# Worked Problems on a Minibinder for a STAS Domain-Containing Protein

The target is the STAS domain-containing protein from *Terriglobus albidus*.

Target sequence: MTPMSIRKRAVNILQLPGQISSSSHAEILRRLKLAVQSGHPRFVLDCSRIEVMGAEEIQFILSCLEEAMKHNGDVRLAAVTPEARAVLQNAGISRLFEIYGSTESAIHSYQVRPASMAPLYSETAETQPDSEYAA

Starting binder sequence: MSPEDRRGLRELERELARILRDYERHHRAARTPRERRRVKRENVEEPLIAAVKGALRSGLEAAQQEIGELYQAFLDAVDAVS

A model of the two together, with the target as the first chain:
Amino acid sequence: MTPMSIRKRAVNILQLPGQISSSSHAEILRRLKLAVQSGHPRFVLDCSRIEVMGAEEIQFILSCLEEAMKHNGDVRLAAVTPEARAVLQNAGISRLFEIYGSTESAIHSYQVRPASMAPLYSETAETQPDSEYAA
Amino acid sequence: MSPEDRRGLRELERELARILRDYERHHRAARTPRERRRVKRENVEEPLIAAVKGALRSGLEAAQQEIGELYQAFLDAVDAVS
Repeated sequence: MTPMSIRKRAVNILQLPGQISSSSHAEILRRLKLAVQSGHPRFVLDCSRIEVMGAEEIQFILSCLEEAMKHNGDVRLAAVTPEARAVLQNAGISRLFEIYGSTESAIHSYQVRPASMAPLYSETAETQPDSEYAA
Repeated sequence: MSPEDRRGLRELERELARILRDYERHHRAARTPRERRRVKRENVEEPLIAAVKGALRSGLEAAQQEIGELYQAFLDAVDAVS
């Protein structure tokens, strides 16, 4: 009998408030840390309520990413407004995140590129594109 | 932009160049795609996150655009290493 265990790709969805205060920062990060401790370090942050992406919001999403990365996870952003997207781009950090138009798209992205099992396909393609994809 | 801000930007640029050189060295030594992903997380993403959080805490907001341009150029160079 093969093992009954199957890798679980549970994705945690966190809807962010429009502004991140010190109390909401601590509360949401605590929830994120608990999910990581239970073996689920894959996140989607719903940013639809954030109209102004300021220093507190940037520091918060970076803290979330840092925590998930320690446990081979990821944080993907959903529903980022065009104004907030421009702020992330101007701050030079937008490429640290996969950003999707909807929560549904962000959740689906983990089926295509699971954080802990995702092939490093861009690096693989640059290393040995023909032989790598033949496997 | 003040002389202090210009010095801070030059210091950041030098730090990013050092991080890039360390990344290049570790990247060439990595043998598997999993090792290359780990090298990128440990030598690019983690140091960059720490640098950005430090800059936000120290109030370098007056030079935010220039800092962002340095991060963009650094990440472009990281992509070129691959």

Every structure and every outcome below is a computed prediction; nothing here was measured.

## Helix 3 beside the target's Q89–R95 stretch

Problem 1. Evaluate how Y71L and Q72H, neighbouring mutations on binder helix 3, affect this binder compared with the starting design.

Solution. The pair probably outperforms the reference, by a plain margin, and becomes the current lead. L71 still rests against the target's G92, as Y71 did. H72 keeps the side-chain hydrogen bond to the backbone of Q89 and the backbone hydrogen bond to R95, and its side chain adds packing and a hydrogen bond to R95. The extra polar contact may help, although the two mutations are not separated.

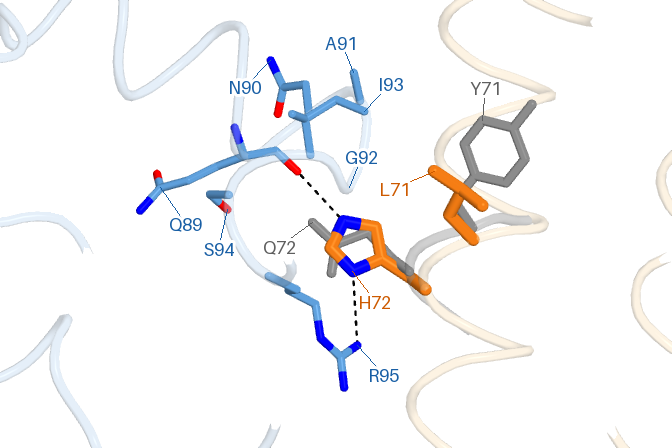
Close-up of Y71L and Q72H near target residues Q89, G92 and R95, with the old side chains gray, the new ones orange and the target's residues blue. These views use one predicted model apiece and draw its polar contacts as dashes; the text follows the consensus of the predictions, so the two can differ.

Problem 2. Would the variant with P33R on helix 2 and Q64H and G68Y on helix 3 be expected to keep, gain or lose binding to the target?

Solution. It is likely to lose binding, and by a large margin, so the current lead stays. R33 finds no steady partner, as with P33, and H64 only grazes N90. Y68 does gain packing on Q89 and N90, but the predicted pose shifts and H72 loses its hydrogen bonds to Q89 and R95 and its packing on G92. The new tyrosine contacts probably do not repay that loss; which mutation moves the binder is unclear.

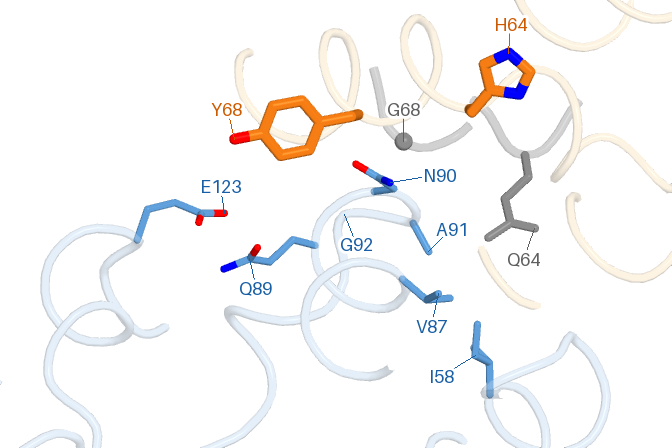
Close-up of Q64H and G68Y with target residues I58, Q89, N90 and G92.

## Helix 2 against M69, L96 and the G73 loop

Problem 3. Statement: E45L and I49V on helix 2, together with G68Y on helix 3, would impair recognition of the target. True?

Solution. Not true; recognition is predicted to improve plainly, and all three mutations enter the current lead. E45 packs only on the target's M69, whereas L45 reaches M69, L96 and P119. V49 keeps L62, E66 and M69 but gives up L65. Y68 now packs on A91, and H72 hydrogen-bonds to the backbones of N90 and G92, while its contacts with R95 thin out. A nonpolar side chain at 45 plausibly suits this greasy patch better than a charged one. G68Y also appears in trial 2, so its effect seems to depend on its company.

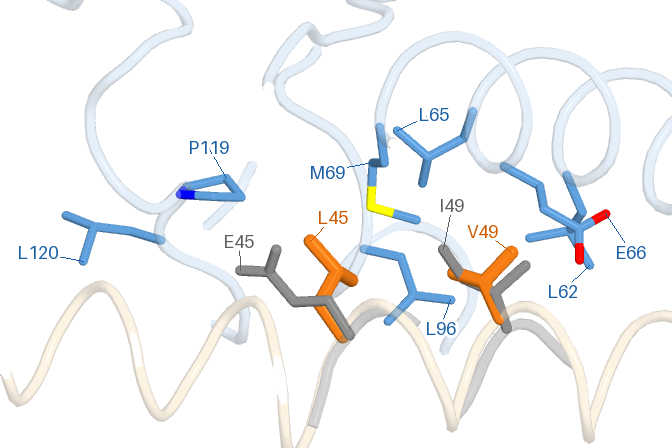
Close-up of E45L and I49V with target residues L62, E66, M69, L96 and P119.

Problem 4. Evaluate how R41W and A50Y, both on helix 2, affect this binder compared with the current lead.

Solution. The variant probably underperforms the reference by a wide margin, and the lead is unchanged. R41 packs on the target's N72 and its side chain hydrogen-bonds to the backbones of G73 and A115. W41 packs on M69 instead, and those polar contacts vanish. Position 50 only brushes E66 before and after. Tryptophan cannot replace arginine's charge or its several hydrogen bonds, which may explain part of the drop; A50Y remains an unresolved contributor.

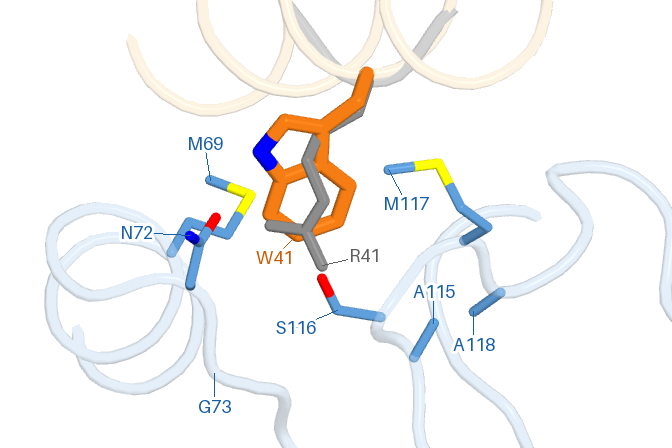
Close-up of R41W with target residues M69, N72, G73 and A115.

Problem 5. Would a variant carrying L45A and K53I on helix 2 and L75F on helix 3 be expected to keep, gain or lose binding?

Solution. It is likely to lose binding, plainly though not drastically, and the current lead stands. A45 only skims M69 and L96, where L45 packed firmly. I53 still packs on L62, S63 and E66 but has no salt bridge to E66. F75 keeps R95 and trades L96 for L120. Elsewhere, L71 leaves G92 and D76 loses its salt bridge with R95. The small alanine probably fills the nonpolar patch poorly, but the three mutations share the blame.

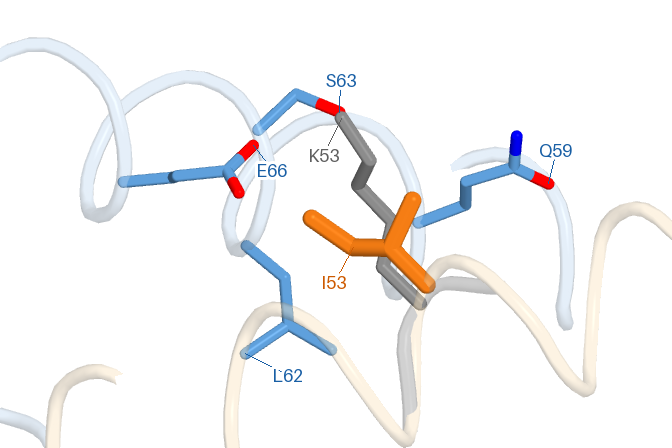
Close-up of K53I with target residues Q59, L62, S63 and E66.

## Leucines and charges around Q59, E66 and R95

Problem 6. Statement: K53R and L56A, both on helix 2, would impair recognition of the target. True?

Solution. True; recognition is predicted to be badly impaired, so the current lead is kept. R53 hydrogen-bonds to the target's S63 and packs on Q59, but the salt bridge K53 made with E66 is gone. A56 hardly meets Q59, on which L56 packed. The whole pose shifts, and L71 loses G92. Cutting leucine down to alanine removes nonpolar surface, a likely but unproven part of the cause.

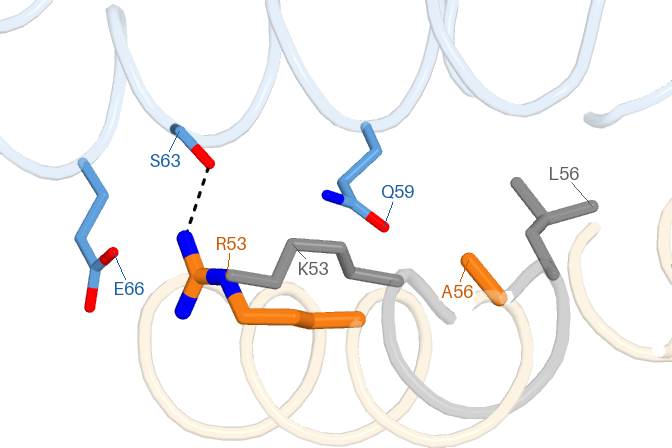
Close-up of K53R and L56A with target residues Q59, S63 and E66, the old binder laid onto the new pose.

Problem 7. Evaluate how V44D on helix 2 and L75A on helix 3 affect this binder compared with the current lead.

Solution. The variant probably falls far short of the reference, and the lead does not change. Before mutation, V44 has no steady target contact, while L75 packs on the target's R95 and L96. The model settles on no trustworthy placement for the variant, so its new contacts cannot be read. Alanine offers less nonpolar surface than leucine at 75, which may contribute; the share due to V44D is unknown.

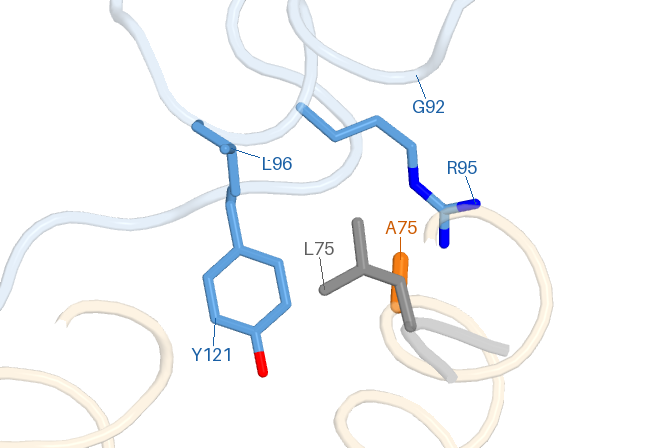
Close-up of L75A with target residues G92, R95 and L96, the variant laid onto the earlier design's pose.

Problem 8. Would the variant with R38N and L48N, two helix 2 mutations, be expected to keep, gain or lose binding?

Solution. It is likely to lose binding heavily, leaving the current lead in place. Position 38 has no steady target partner in either version, and both L48 and N48 make only slight contact with L96. The one listed loss is V49's packing on E66. These contacts do not account for so large a fall. Placing a polar asparagine beside nonpolar L96 may be unfavorable, but that is only a partial suggestion.

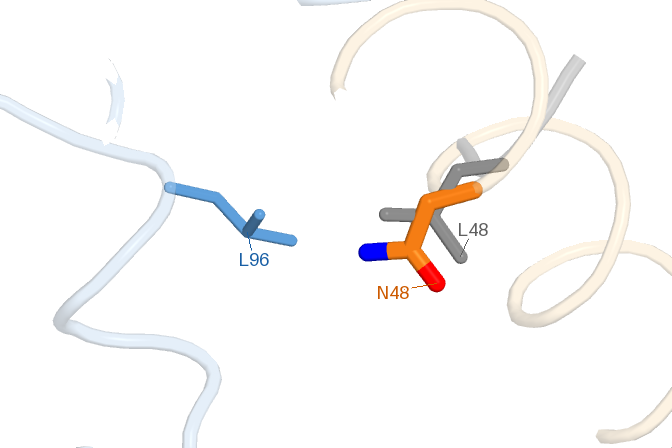
Close-up of L48N with target residue L96.

Problem 9. Statement: R41M and L56K on helix 2, with D76Q on helix 3, would impair recognition of the target. True?

Solution. True; the predicted impairment is large, and the current lead survives. In the lead, R41 packs on N72 and hydrogen-bonds to the backbones of G73 and A115, L56 packs on Q59, and D76 forms a salt bridge with R95. The variant has no reliable predicted pose, so what replaces these is unknown. Methionine and glutamine both lack the charges they replace, a plausible handicap, but three simultaneous mutations prevent any finer verdict.

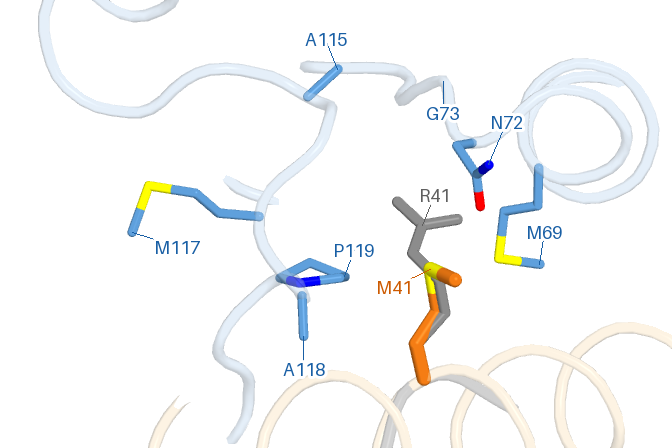
Close-up of R41M with target residues M69, N72, G73 and A115, the variant laid onto the earlier design's pose.

Problem 10. Evaluate how D76H and D79G, both on helix 3, affect this binder compared with the current lead.

Solution. The variant probably underperforms the reference by a large margin, so the lead remains. Both aspartates form salt bridges with the target's R95; neither H76 nor G79 has a steady target contact. Y68 gains I58 and L75 gains G92, but R41 loses its hydrogen bond to G73 and V49 its packing on M69. Removing two negative charges facing an arginine is the likeliest reason, without showing which aspartate matters more.

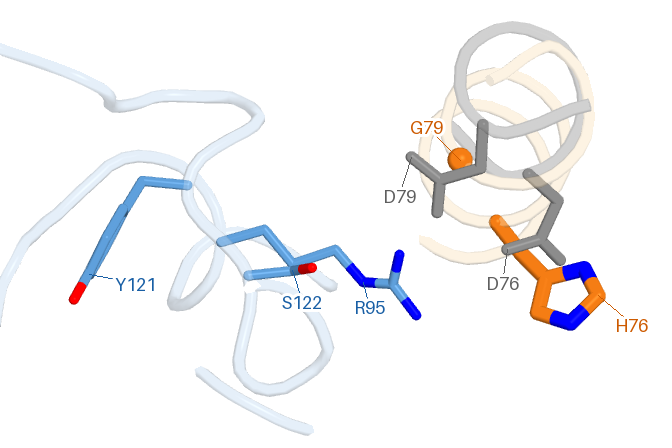
Close-up of D76H and D79G with target residues R95, Y121 and S122.

Problem 11. Would K53Q on helix 2 with D79E on helix 3 be expected to keep, gain or lose binding to the target?

Solution. The variant is likely to keep binding at about the same level; without a gain, the current lead stays. Q53 gives up the salt bridge with E66, yet its side chain hydrogen-bonds to S63 and to the backbone of Q59, and it still packs on L62. E79 preserves the salt bridge with R95. Glutamate carries the same negative charge as aspartate, which fits the level result, and the lysine's charge at 53 appears dispensable here.

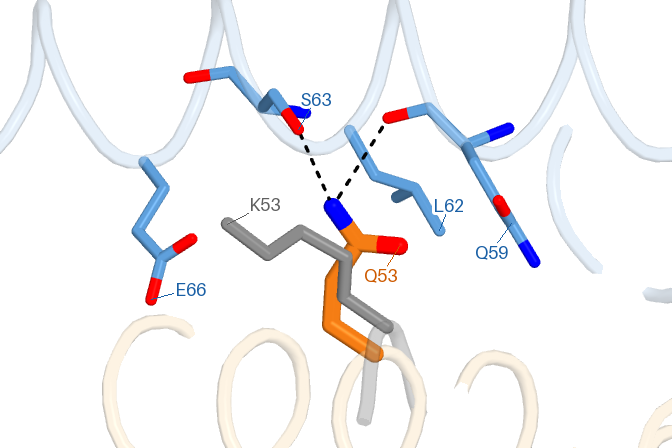
Close-up of K53Q with target residues Q59, L62, S63 and E66.

## Both helices, from N72 across to G92

Problem 12. Statement: R41K on helix 2, with Q64V and L71V on helix 3, would impair recognition of the target. True?

Solution. True; recognition is predicted to be plainly impaired, and the current lead is retained. K41 only skims M69 and N72 and makes none of R41's hydrogen bonds to the backbones of G73 and A115. V71 barely reaches A91, where L71 packed on G92 and I93. V64 has no steady contact, replacing a faint one. Lysine keeps the positive charge, so charge alone probably does not satisfy position 41; the smaller valine at 71 may also cost something.

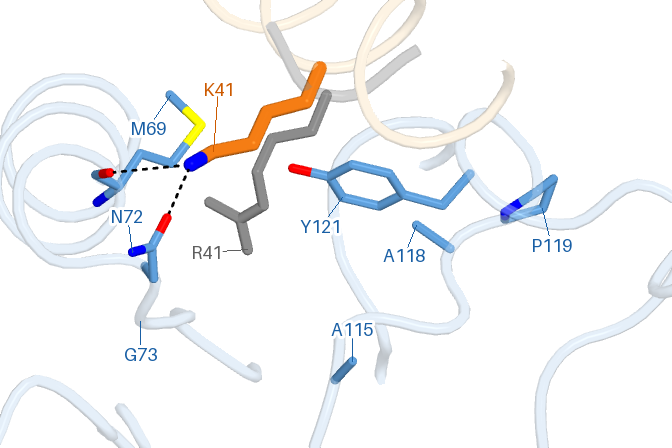
Close-up of R41K with target residues M69, N72, G73 and A115.

Problem 13. Evaluate how R38H on helix 2 and L75F and D79G on helix 3 affect this binder compared with the current lead.

Solution. The variant probably does far worse than the reference, which remains the lead. F75 packs on the target's R95 and L96 just as L75 does, and position 38 stays without a steady partner. G79, however, loses the salt bridge with R95, and L71 no longer packs on G92. The missing negative charge at 79 is the clearest visible loss, though the other mutations cannot be cleared.

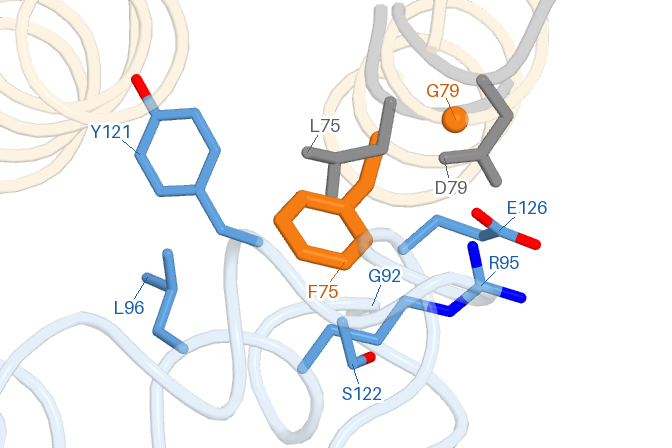
Close-up of L75F and D79G with target residues G92, R95 and L96.

Problem 14. Would the variant with V44W on helix 2 and L71S and D76I on helix 3 be expected to keep, gain or lose binding?

Solution. It is likely to lose binding by a large margin, and the current lead holds. V44 touches nothing steadily, L71 packs on the target's G92 and I93, and D76 pairs with R95. No dependable pose emerges for the variant, so its replacement contacts are unknown. Serine is small and polar where leucine is nonpolar, and isoleucine cannot form a salt bridge; either could hurt, and the trial does not divide the loss.

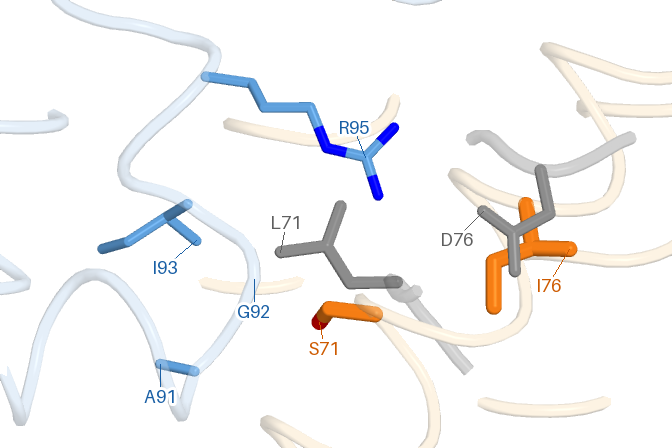
Close-up of L71S and D76I with target residues A91, G92, I93 and R95.

Problem 15. Statement: V44Y and L56V on helix 2, with Y68G on helix 3, would impair recognition of the target. True?

Solution. True; a plain impairment is predicted, and the current lead continues. V56 packs on A55 and I58 rather than on Q59. G68 only grazes N90, A91 and G92, whereas Y68 packs on A91. Y44 gains no steady partner. H72 also loses its hydrogen bond to the backbone of N90. Glycine has no side chain to cover A91, a probable contributor alongside the altered contacts at 56.

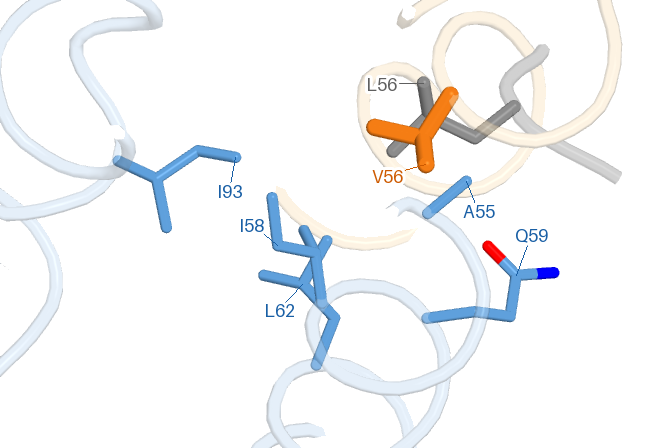
Close-up of L56V with target residues A55, I58, Q59 and L62.

## The S63 and E66 patch and its surroundings

Problem 16. Evaluate how L20F on helix 1 and P33R and K53N on helix 2 affect this binder compared with the current lead.

Solution. The variant probably outperforms the reference, plainly, and becomes the current lead with all three mutations. F20 and R33 have no steady target contact, like the residues they replace. N53 still packs on the target's L62 and hydrogen-bonds to S63, but gives up K53's salt bridge with E66. The binder's R57 now forms a salt bridge with E66 instead. That handover of charge may help, but the contacts cannot exclude effects from positions 20 and 33.

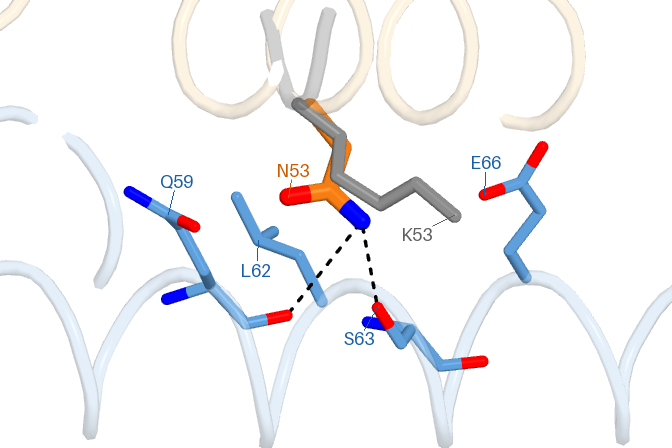
Close-up of K53N with target residues Q59, L62, S63 and E66.

Problem 17. Would V52I on helix 2, with Y68K and H72R on helix 3, be expected to keep, gain or lose binding to the target?

Solution. The variant is likely to lose binding severely, so the current lead stays. H72 hydrogen-bonds to the backbones of N90 and G92 and to R95; R72 has no steady target contact. K68 does hold N90 and A91, and I52 makes only light contacts. The pose shifts, and N53 and L56 lose S63 and Q59. Placing positively charged arginine near the target's R95 is probably unfavorable, though not isolated as the cause.

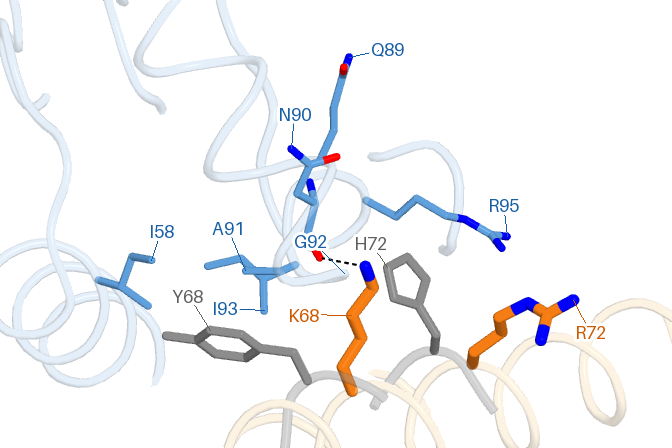
Close-up of Y68K and H72R with target residues N90, A91, G92 and R95.

Problem 18. Statement: R37V, R41W and R57Y, all on helix 2, would impair recognition of the target. True?

Solution. True; recognition is predicted to be plainly impaired, and the current lead is unchanged. V37 swaps packing on L120 for M117. W41 packs on M69 and S116 but loses N72 and the hydrogen bond to the backbone of G73. Y57 keeps a hydrogen bond to S63 and adds H25, yet cannot form R57's salt bridge with E66. Losing positive charge at 57 and polar contacts at 41 probably outweighs the new packing.

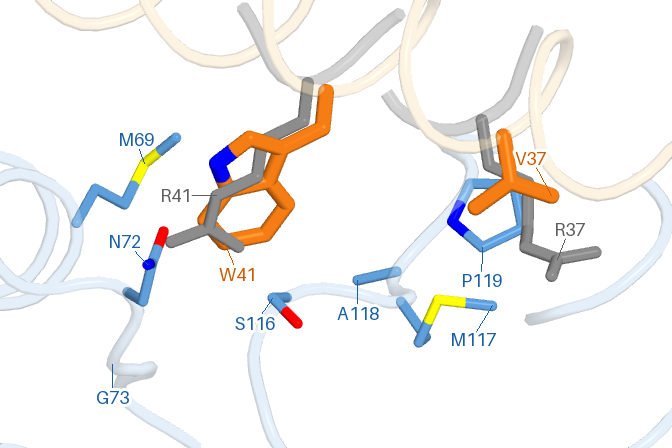
Close-up of R37V and R41W with target residues M69, N72, G73 and M117.

Problem 19. Evaluate how V49A and R57K on helix 2 and L71F on helix 3 affect this binder compared with the current lead.

Solution. The variant probably underperforms the reference by a wide margin, and the lead is kept. A49 merely touches L62 and L65, while V49 packs on E66 and M69. K57 only brushes Q59 and S63, losing the hydrogen bond to S63 and the salt bridge with E66. F71 retains L71's packing on G92, I93 and L96, so its contacts reveal no fault. The lost contacts at 49 and 57 are the likelier burden.

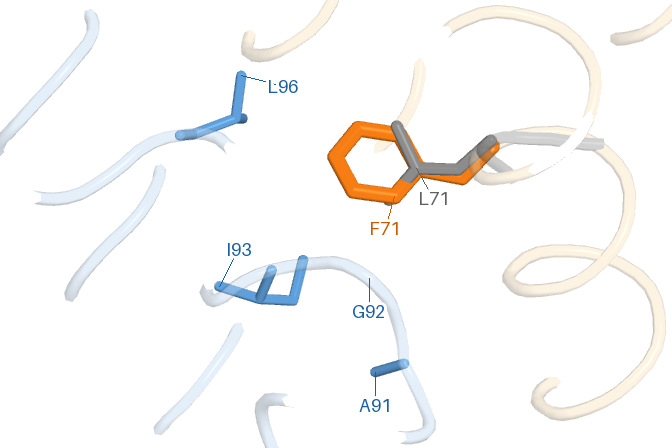
Close-up of L71F with target residues A91, G92, I93 and L96.

## The complete interface

The overall best is the variant from trial 16. It carries L20F, P33R, E45L, I49V, K53N, G68Y, Y71L and Q72H, and is predicted to bind far better than the starting design, with a confidently modelled interface.

Final binder sequence: MSPEDRRGLRELERELARIFRDYERHHRAARTRRERRRVKRENVLEPLVAAVNGALRSGLEAAQQEIYELLHAFLDAVDAVS

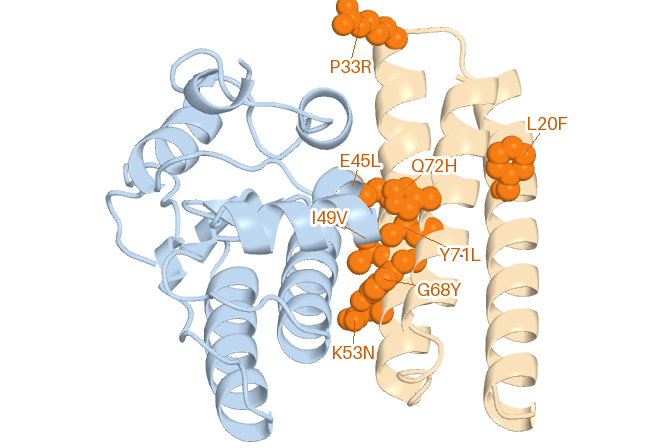
The whole final complex, target pale blue and binder pale orange, with the side chains that differ from the start as orange spheres.

## What this target wants from a binder

The predictions favor a two-helix grip. On helix 2, position 45 wants a nonpolar side chain large enough to cover the target's M69, L96 and P119; leucine does this, while alanine loses contact. Valine at 49 and leucine at 56 add packing on M69 and Q59, and smaller replacements occur only in weaker variants. Position 41 favors arginine, for N72 and the backbone of G73: tryptophan, methionine and lysine all appear in losing combinations.

Position 53 is more tolerant. Asparagine and glutamine both reach S63 without a charge, and R57 can supply the salt bridge to E66.

On helix 3, the predictions favor negative charge at 76 and 79 facing R95. Glutamate serves at 79, but no substitute tried at 76 holds up. Histidine at 72 suits the N90–R95 stretch, where arginine coincides with a large loss. Leucine looks best at 71 and sound at 75; phenylalanine can keep similar packing at either, yet only in losing company. Tyrosine at 68 covers A91, but its benefit depends on the accompanying mutations.

The main things to avoid are stripping the charges that face R95 and E66, shrinking the nonpolar contacts, and trading R41's polar contacts for bulk. Most of these mutations were tested in groups, so each lesson is a lean, not a proof.